The binder covers a patch of strands and loops, part hydrophobic and part polar, on a glycoside hydrolase family 97 C-terminal domain-containing protein from Bacteroidota.

Target sequence: MLYTKSKGNTYKTYKRHNRTNDGGTTRKTSDIFQLATAVLYQTPVQMFGIAPNNLTDVPAFEIDFMKHVPTTWNETVFIDGYPGKYCVLARRHKDQWYVVGVNAQKEAIKLNVNLPMWAGKDVKLYSDNKKSEPQFSKIKIRNSGSVNLTIQPNGGVIVTQ

Starting design, a 63-residue helical minibinder: MKSEYEEIGDRLIEKYKDAKSPDEFLILAGNEANPELKELGATEEEKDKANNEIRAAYEELKQ

Co-folded model of the target and the binder:
Amino acid sequence: MLYTKSKGNTYKTYKRHNRTNDGGTTRKTSDIFQLATAVLYQTPVQMFGIAPNNLTDVPAFEIDFMKHVPTTWNETVFIDGYPGKYCVLARRHKDQWYVVGVNAQKEAIKLNVNLPMWAGKDVKLYSDNKKSEPQFSKIKIRNSGSVNLTIQPNGGVIVTQ
Amino acid sequence: MKSEYEEIGDRLIEKYKDAKSPDEFLILAGNEANPELKELGATEEEKDKANNEIRAAYEELKQ
Repeated sequence: MLYTKSKGNTYKTYKRHNRTNDGGTTRKTSDIFQLATAVLYQTPVQMFGIAPNNLTDVPAFEIDFMKHVPTTWNETVFIDGYPGKYCVLARRHKDQWYVVGVNAQKEAIKLNVNLPMWAGKDVKLYSDNKKSEPQFSKIKIRNSGSVNLTIQPNGGVIVTQ
Repeated sequence: MKSEYEEIGDRLIEKYKDAKSPDEFLILAGNEANPELKELGATEEEKDKANNEIRAAYEELKQ
């Protein structure tokens, strides 16, 4: 049982360890990092190590993403990256674009990227907060196509329509 | 006499003229253009204009 303000995060830390469901403390990547790899590598089988009893601990928006993410792609566009540090790319299946980023660094990276296929439009954003907890929101892309993305350490980002 | 903005646009159109689609072109060109335009002091409105001009020139090239 966890306690105190100085230790108040321990209950959430325990939940965060369970939420990663990755076989314990050796895996450092966030849920959103792992979802992003479904677009990067087309290999979603190992993303969560999902068991039936763990499905109730996975946010509904993550399950929804997994149900709809394509397994084949018509186009791939590299946006930004540096080997061993981070990568951002876009992939298209039919008329649906997925923009994903992952960050393997020890510090958050803040990027200004241009997503002109969505200029002036509302899009879905999957991201990590500073505690590596998955978040979902809808954001509007500027008319220039410009958007600021923050990718947490060992975290990911997904932008889609 | 070309401005610095026009030189950026001309270079990026030539660099990415063989893109597989207009969206691929715009993603590649825009992600290279915006940092360079920012370095020149471009406002968000000036970046919008420059990117629209690059798109228009590319689409004319492909006709």

All structures and changes in binding described here are computed, and none is confirmed by experiment. Each variant makes its replacements in the running best, initially the starting design.

## Variant 1

Binder Asp23, in helix 2, hydrogen-bonds to and rests against target Trp97, while binder Arg55, in helix 3, grazes target Pro116. What does Asp23Tyr + Arg55Pro do?

Prediction: The pair is predicted to diminish binding, and no reliable pose emerges. Proline may disrupt helix 3, but neither replacement is tested alone.

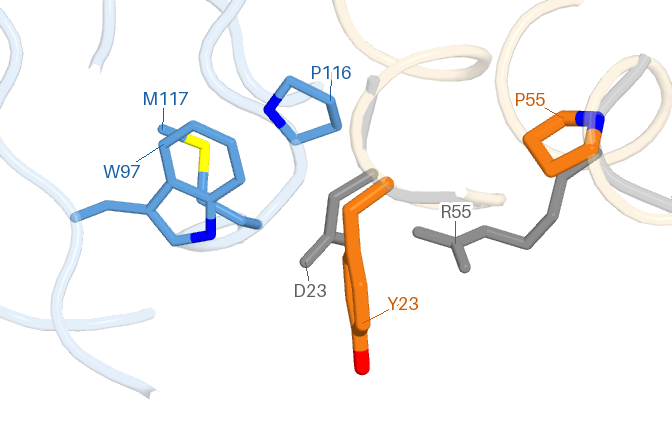
Asp23Tyr + Arg55Pro laid onto the earlier pose, with old side chains gray, new ones orange, and target Trp97, Pro116 and Met117 blue. Throughout, dashed lines are the polar contacts of just the one model drawn; the text goes by what most predictions agree on, which may be fewer bonds.

## Variant 2

What if Asp23Ile alone removes the hydrogen bond to target Trp97?

Prediction: This is predicted to be neutral. Isoleucine lies against target Trp97 and Met117, so hydrophobic contact may offset the lost bond, or the bond may matter little.

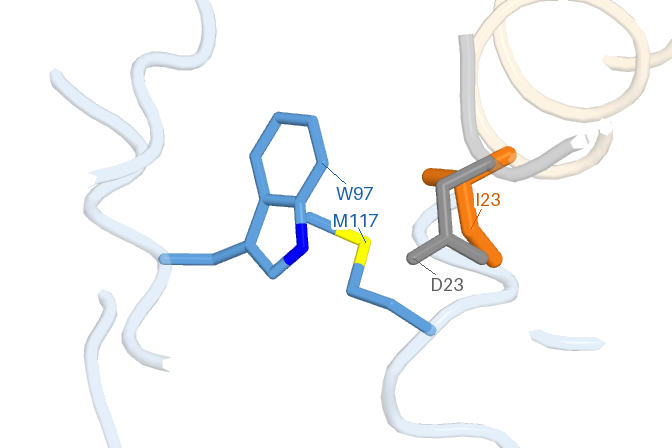
Asp23Ile beside target Trp97 and Met117.

## Variant 3

Binder Lys20 sits in a loop without lasting target contact. How does Lys20Asn fare?

Prediction: Binding is predicted to stay about the same, though the pose is uncertain. The lysine's charge seems dispensable.

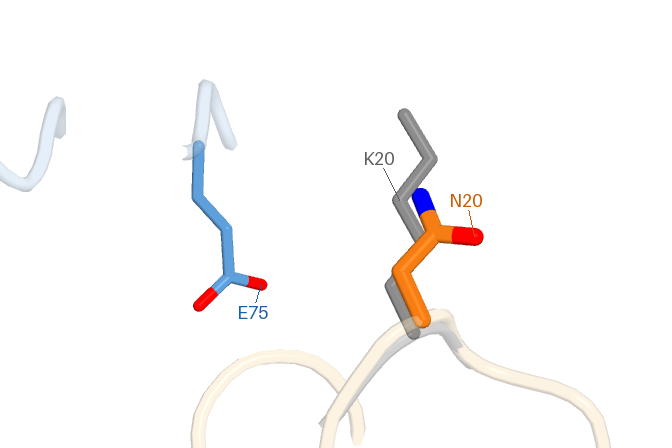
Lys20Asn with target Glu75.

## Variant 4

In that loop, binder Ser21 hydrogen-bonds to target Glu75. What follows from Ser21His?

Prediction: The replacement is predicted to be deleterious. No dependable pose is available, but a bulky ring may be unable to reproduce the small hydroxyl's bond.

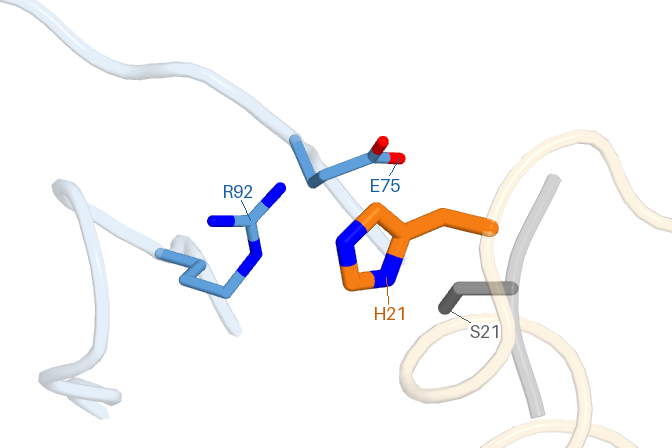
Ser21His with target Glu75 and Arg92.

## Variant 5

Binder Leu28, in helix 2, touches target Val77, and binder Glu44, in helix 3, forms a salt bridge with target Arg142. What about Leu28Phe + Glu44Leu?

Prediction: Together they are predicted to diminish binding, leaving the pose unresolved. Either the lost charge pair or crowding by phenylalanine could be responsible.

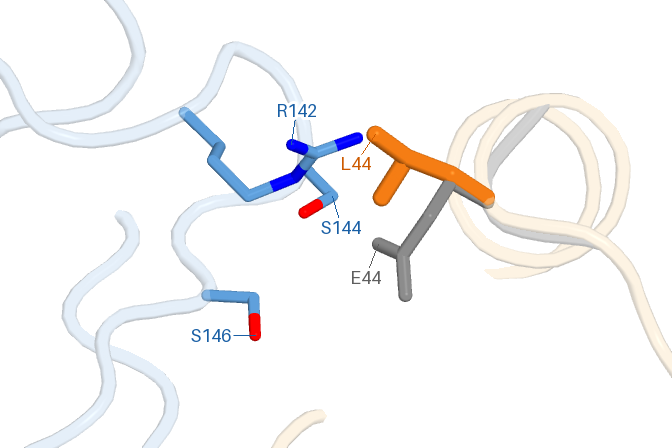
Glu44Leu laid onto the earlier pose, with target Arg142, Ser144 and Ser146.

## Variant 6

Binder Asn31, in helix 2, contacts target Ile79 and Asn114, hydrogen-bonding to the latter's backbone. What does Asn31Val do?

Prediction: Valine is predicted to be deleterious, and the binder cannot be placed reliably. A likely reason is that a hydrocarbon side chain cannot make the amide's hydrogen bond.

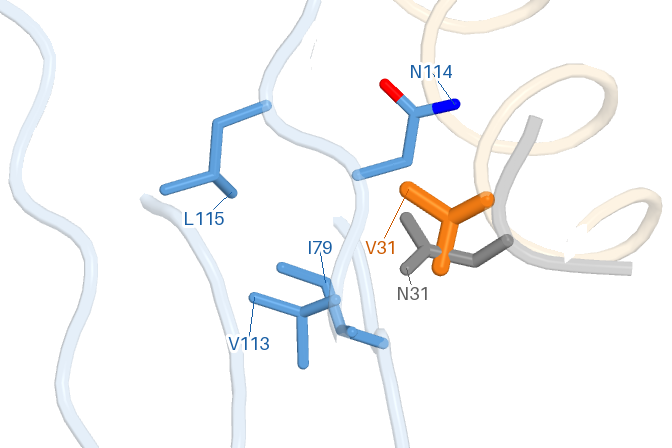
Asn31Val laid onto the earlier pose, near target Ile79 and Asn114.

## Variant 7

Asp23Ala trims a hydrogen-bonding partner of target Trp97 to a methyl group. Does binding change?

Prediction: Little change is predicted. Alanine still touches the tryptophan and, like isoleucine, suggests that this hydrogen bond is optional.

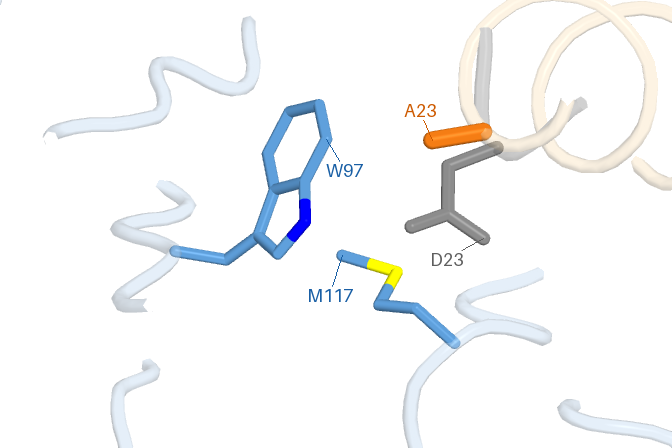
Asp23Ala beside target Trp97 and Met117.

## Variant 8

Binder Asn34, in helix 2, only brushes target Asn114. How does Asn34Trp fare?

Prediction: It is predicted to diminish binding, with no trustworthy pose. The large indole may fit poorly against this polar stretch of strand.

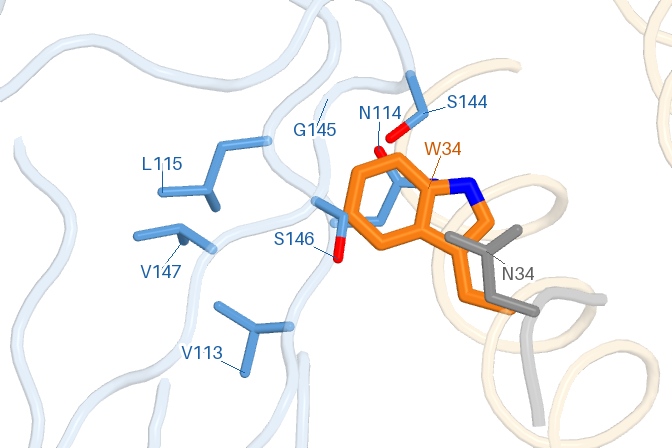
Asn34Trp laid onto the earlier pose, near target Asn114, Ser144 and Ser146.

## Variant 9

Binder Asn51, in helix 3, makes glancing contact with target Asn114. What follows from Asn51Met?

Prediction: Methionine is predicted to boost binding greatly, and this becomes the running best. It settles against target Ser144, while binder Asp48 gains contact with target Asn143. A flexible, nonpolar chain may seat helix 3 better against this loop.

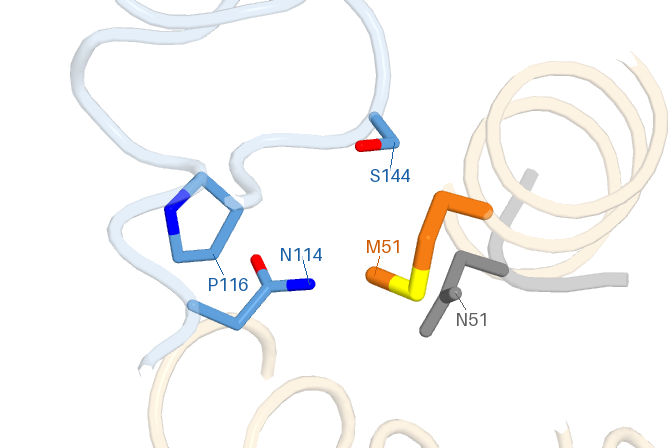
Asn51Met with target Asn114, Pro116 and Ser144.

## Variant 10

Binder Gly30, in helix 2, scarcely reaches target Asn114. What does Gly30Ser do?

Prediction: The replacement is predicted to be beneficial and is kept. Serine touches target Asn114 and Pro116, plausibly filling a small gap. Binder Asp23 trades its hydrogen bond to target Trp97 for a salt bridge with target Arg92, and replaces binder Glu24 as the negative charge near target Glu75.

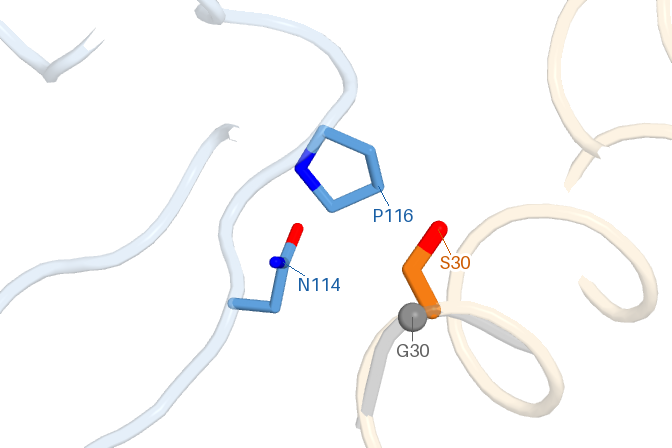
Gly30Ser beside target Asn114 and Pro116.

## Variant 11

Binder Pro35, in helix 2, has no persistent target contact. What about Pro35Lys?

Prediction: Lysine is predicted to boost binding and joins the running best. It only skims target Asp80, so relieving the helix of a proline may matter more than charge attraction.

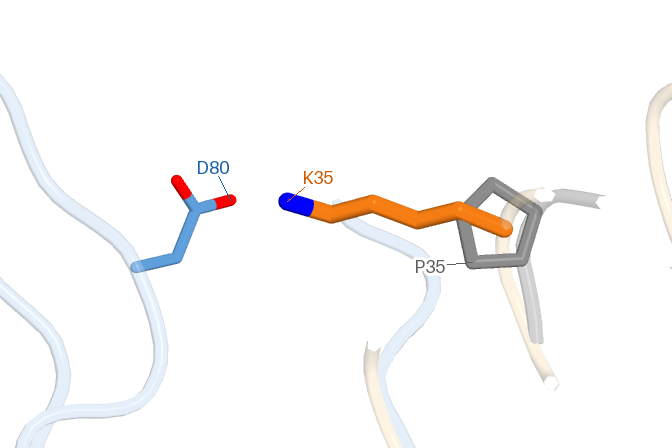
Pro35Lys with target Asp80.

## Variant 12

Binder Asp23 now contacts target Glu75, Arg92 and Trp97, while binder Leu26, a helical turn along, rests on target Pro116. How does Asp23Ser + Leu26Arg fare?

Prediction: The pair is predicted to be beneficial, and both are carried forward. Serine keeps contact with target Trp97 but sheds both the salt bridge and the like-charge encounter. Arginine still lies against target Pro116 and adds a hydrogen bond to its backbone. Reduced repulsion, the new bond or both could explain the gain.

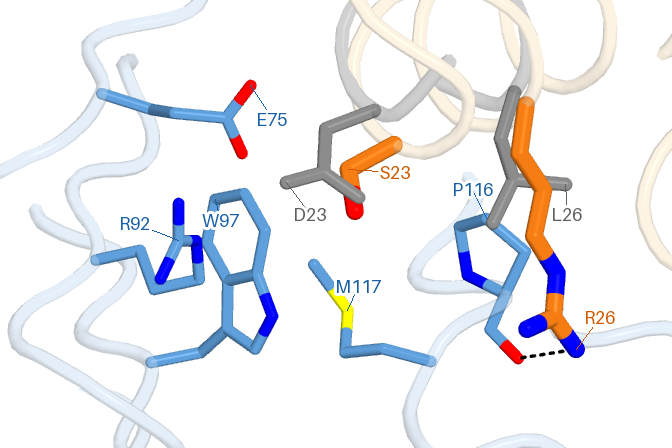
Asp23Ser + Leu26Arg with target Glu75, Arg92, Trp97 and Pro116.

## Variant 13

Binder Asn31 still hydrogen-bonds to the backbone of target Asn114. What does Asn31Trp do?

Prediction: It is predicted to diminish binding sharply. Tryptophan reaches target Ile79, Asp80, Val88 and Val113, but the backbone bond disappears, as does binder Asn34's bond to target Asn114. As with valine, nonpolar surface seems a poor substitute for the amide.

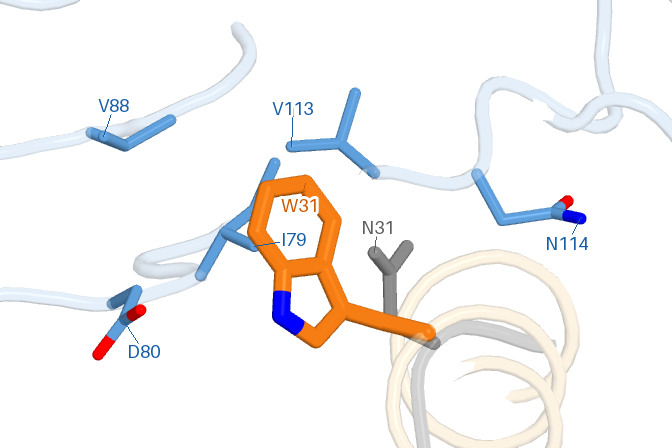
Asn31Trp among target Ile79, Asp80, Val88, Val113 and Asn114.

## Variant 14

Binder Asn34 now hydrogen-bonds to target Asn112 and Asn114, including the former's backbone. What follows from Asn34Lys?

Prediction: This is predicted to be strongly deleterious. Lysine bonds to target Asn112 and Ser146 and lies along the strand, but loses the bonds to the backbone and to target Asn114. Binder Ser30 also leaves target Pro116, and binder Glu44 loses a bond to target Ser144. The site probably suits a short amide that both donates and accepts hydrogen bonds.

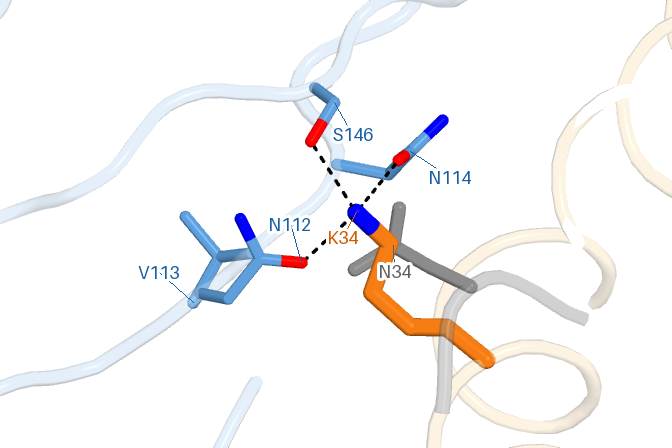
Asn34Lys with target Asn112, Val113, Asn114 and Ser146.

## Variant 15

Binder Asn34 bridges target Asn112 and Asn114, and binder Arg55 now hydrogen-bonds to the backbone of target Asn143. What about Asn34Gly + Arg55Lys?

Prediction: The combination is predicted to diminish binding. Glycine merely grazes target Asn114, and lysine makes no stable contact. Binder Ser30 swaps its packing against target Asn114 for a bond from its own backbone. Lost hydrogen bonds at either replaced position could explain the decline.

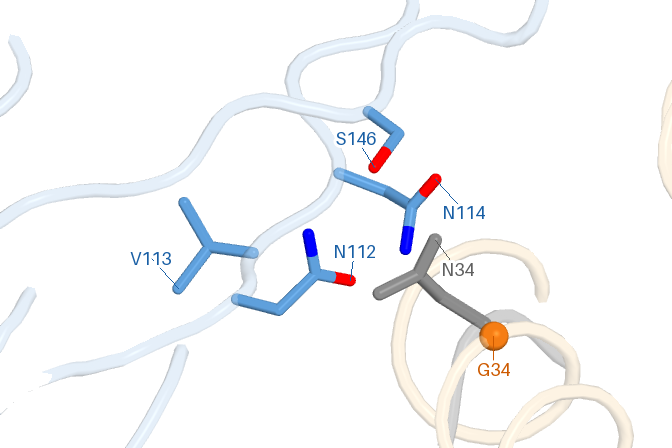
Asn34Gly with target Asn112, Val113, Asn114 and Ser146.

## Variant 16

Binder Glu24, in helix 2, leans on target Val77. How does Glu24Ala fare?

Prediction: Alanine is predicted to be severely deleterious. The binder adopts a different pose, with the alanine against target Asn114 and Pro116. Glutamate may help set the orientation, though its modest contact does not explain so large an effect.

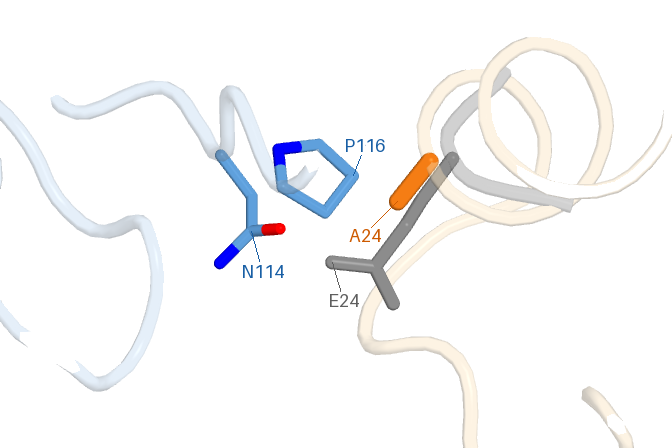
Glu24Ala near target Asn114 and Pro116, with the old binder laid onto the new pose.

## Variant 17

Binder Gly41 lies in a loop without sustained target contact. What does Gly41Asn do?

Prediction: The effect is predicted to be neutral, presumably because asparagine also stays off the target. Binder Lys47 gains contact with target Ser144, to no evident benefit.

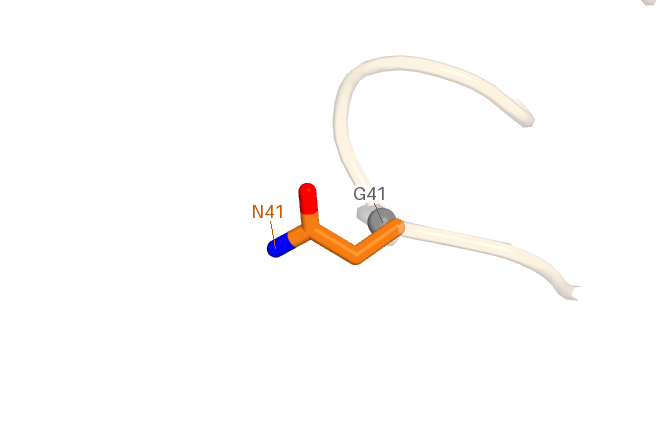
Gly41Asn, with no target residue close enough to draw.

## Variant 18

Binder Arg26 lies against target Pro116 and hydrogen-bonds to its backbone. What follows from Arg26Tyr?

Prediction: Binding is predicted to hold steady, so arginine stays. Tyrosine keeps the packing without the bond, suggesting that the bond is minor or that the ring compensates.

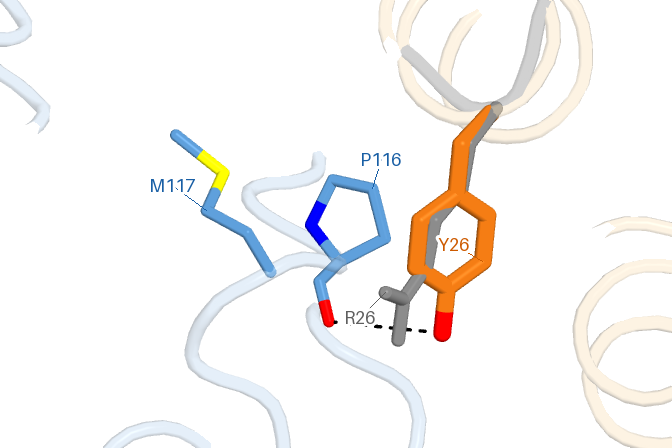
Arg26Tyr beside target Pro116 and Met117.

## Variant 19

Binder Asp48, in helix 3, hydrogen-bonds to the backbone of target Ser144. What about Asp48Asn?

Prediction: It is predicted to be neutral and is not kept. Asparagine preserves the bond and rests against that serine, so the negative charge appears unnecessary.

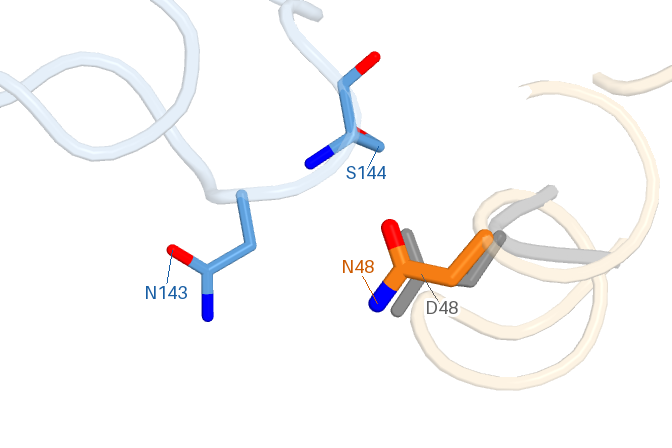
Asp48Asn beside target Asn143 and Ser144.

## What the predictions favor

The overall best is variant 12, carrying Asp23Ser + Leu26Arg + Gly30Ser + Pro35Lys + Asn51Met. It is predicted to bind far better than the starting design.

Final sequence: MKSEYEEIGDRLIEKYKDAKSPSEFRILASNEANKELKELGATEEEKDKAMNEIRAAYEELKQ

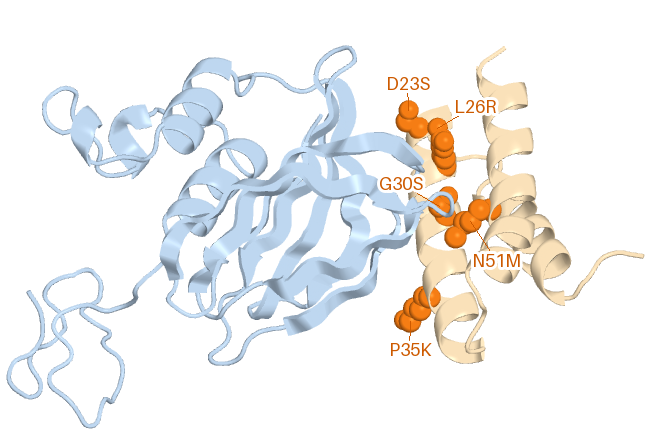
The final complex, with the target pale blue, the binder pale orange and side chains that differ from the start as orange spheres.

The predictions favor a hydrophobic center flanked by compact polar side chains. In the modelled complex, binder Ile27, never varied, nestles among target Val77, Ile79, Trp97, Pro116 and Met117. Binder Asn31 and Asn34 supply amides for the strand bearing target Asn112 and Asn114, binder Ser21 offers a hydroxyl to target Glu75, and binder Glu24 appears to help hold the pose.

Elsewhere on the binder, the predictions favor methionine at 51 against target Ser144, serine over glycine at 30, and lysine over proline at 35. Position 23 tolerates varied small or aliphatic side chains, 26 takes arginine or tyrosine, and 48 takes an acid or its amide.

The replacements to avoid are histidine at 21, alanine at 24, hydrophobic residues at 31 and large ones at 34. On the weaker evidence of paired replacements, it also seems prudent to keep proline out of helix 3 and to preserve the salt bridge between binder Glu44 and target Arg142.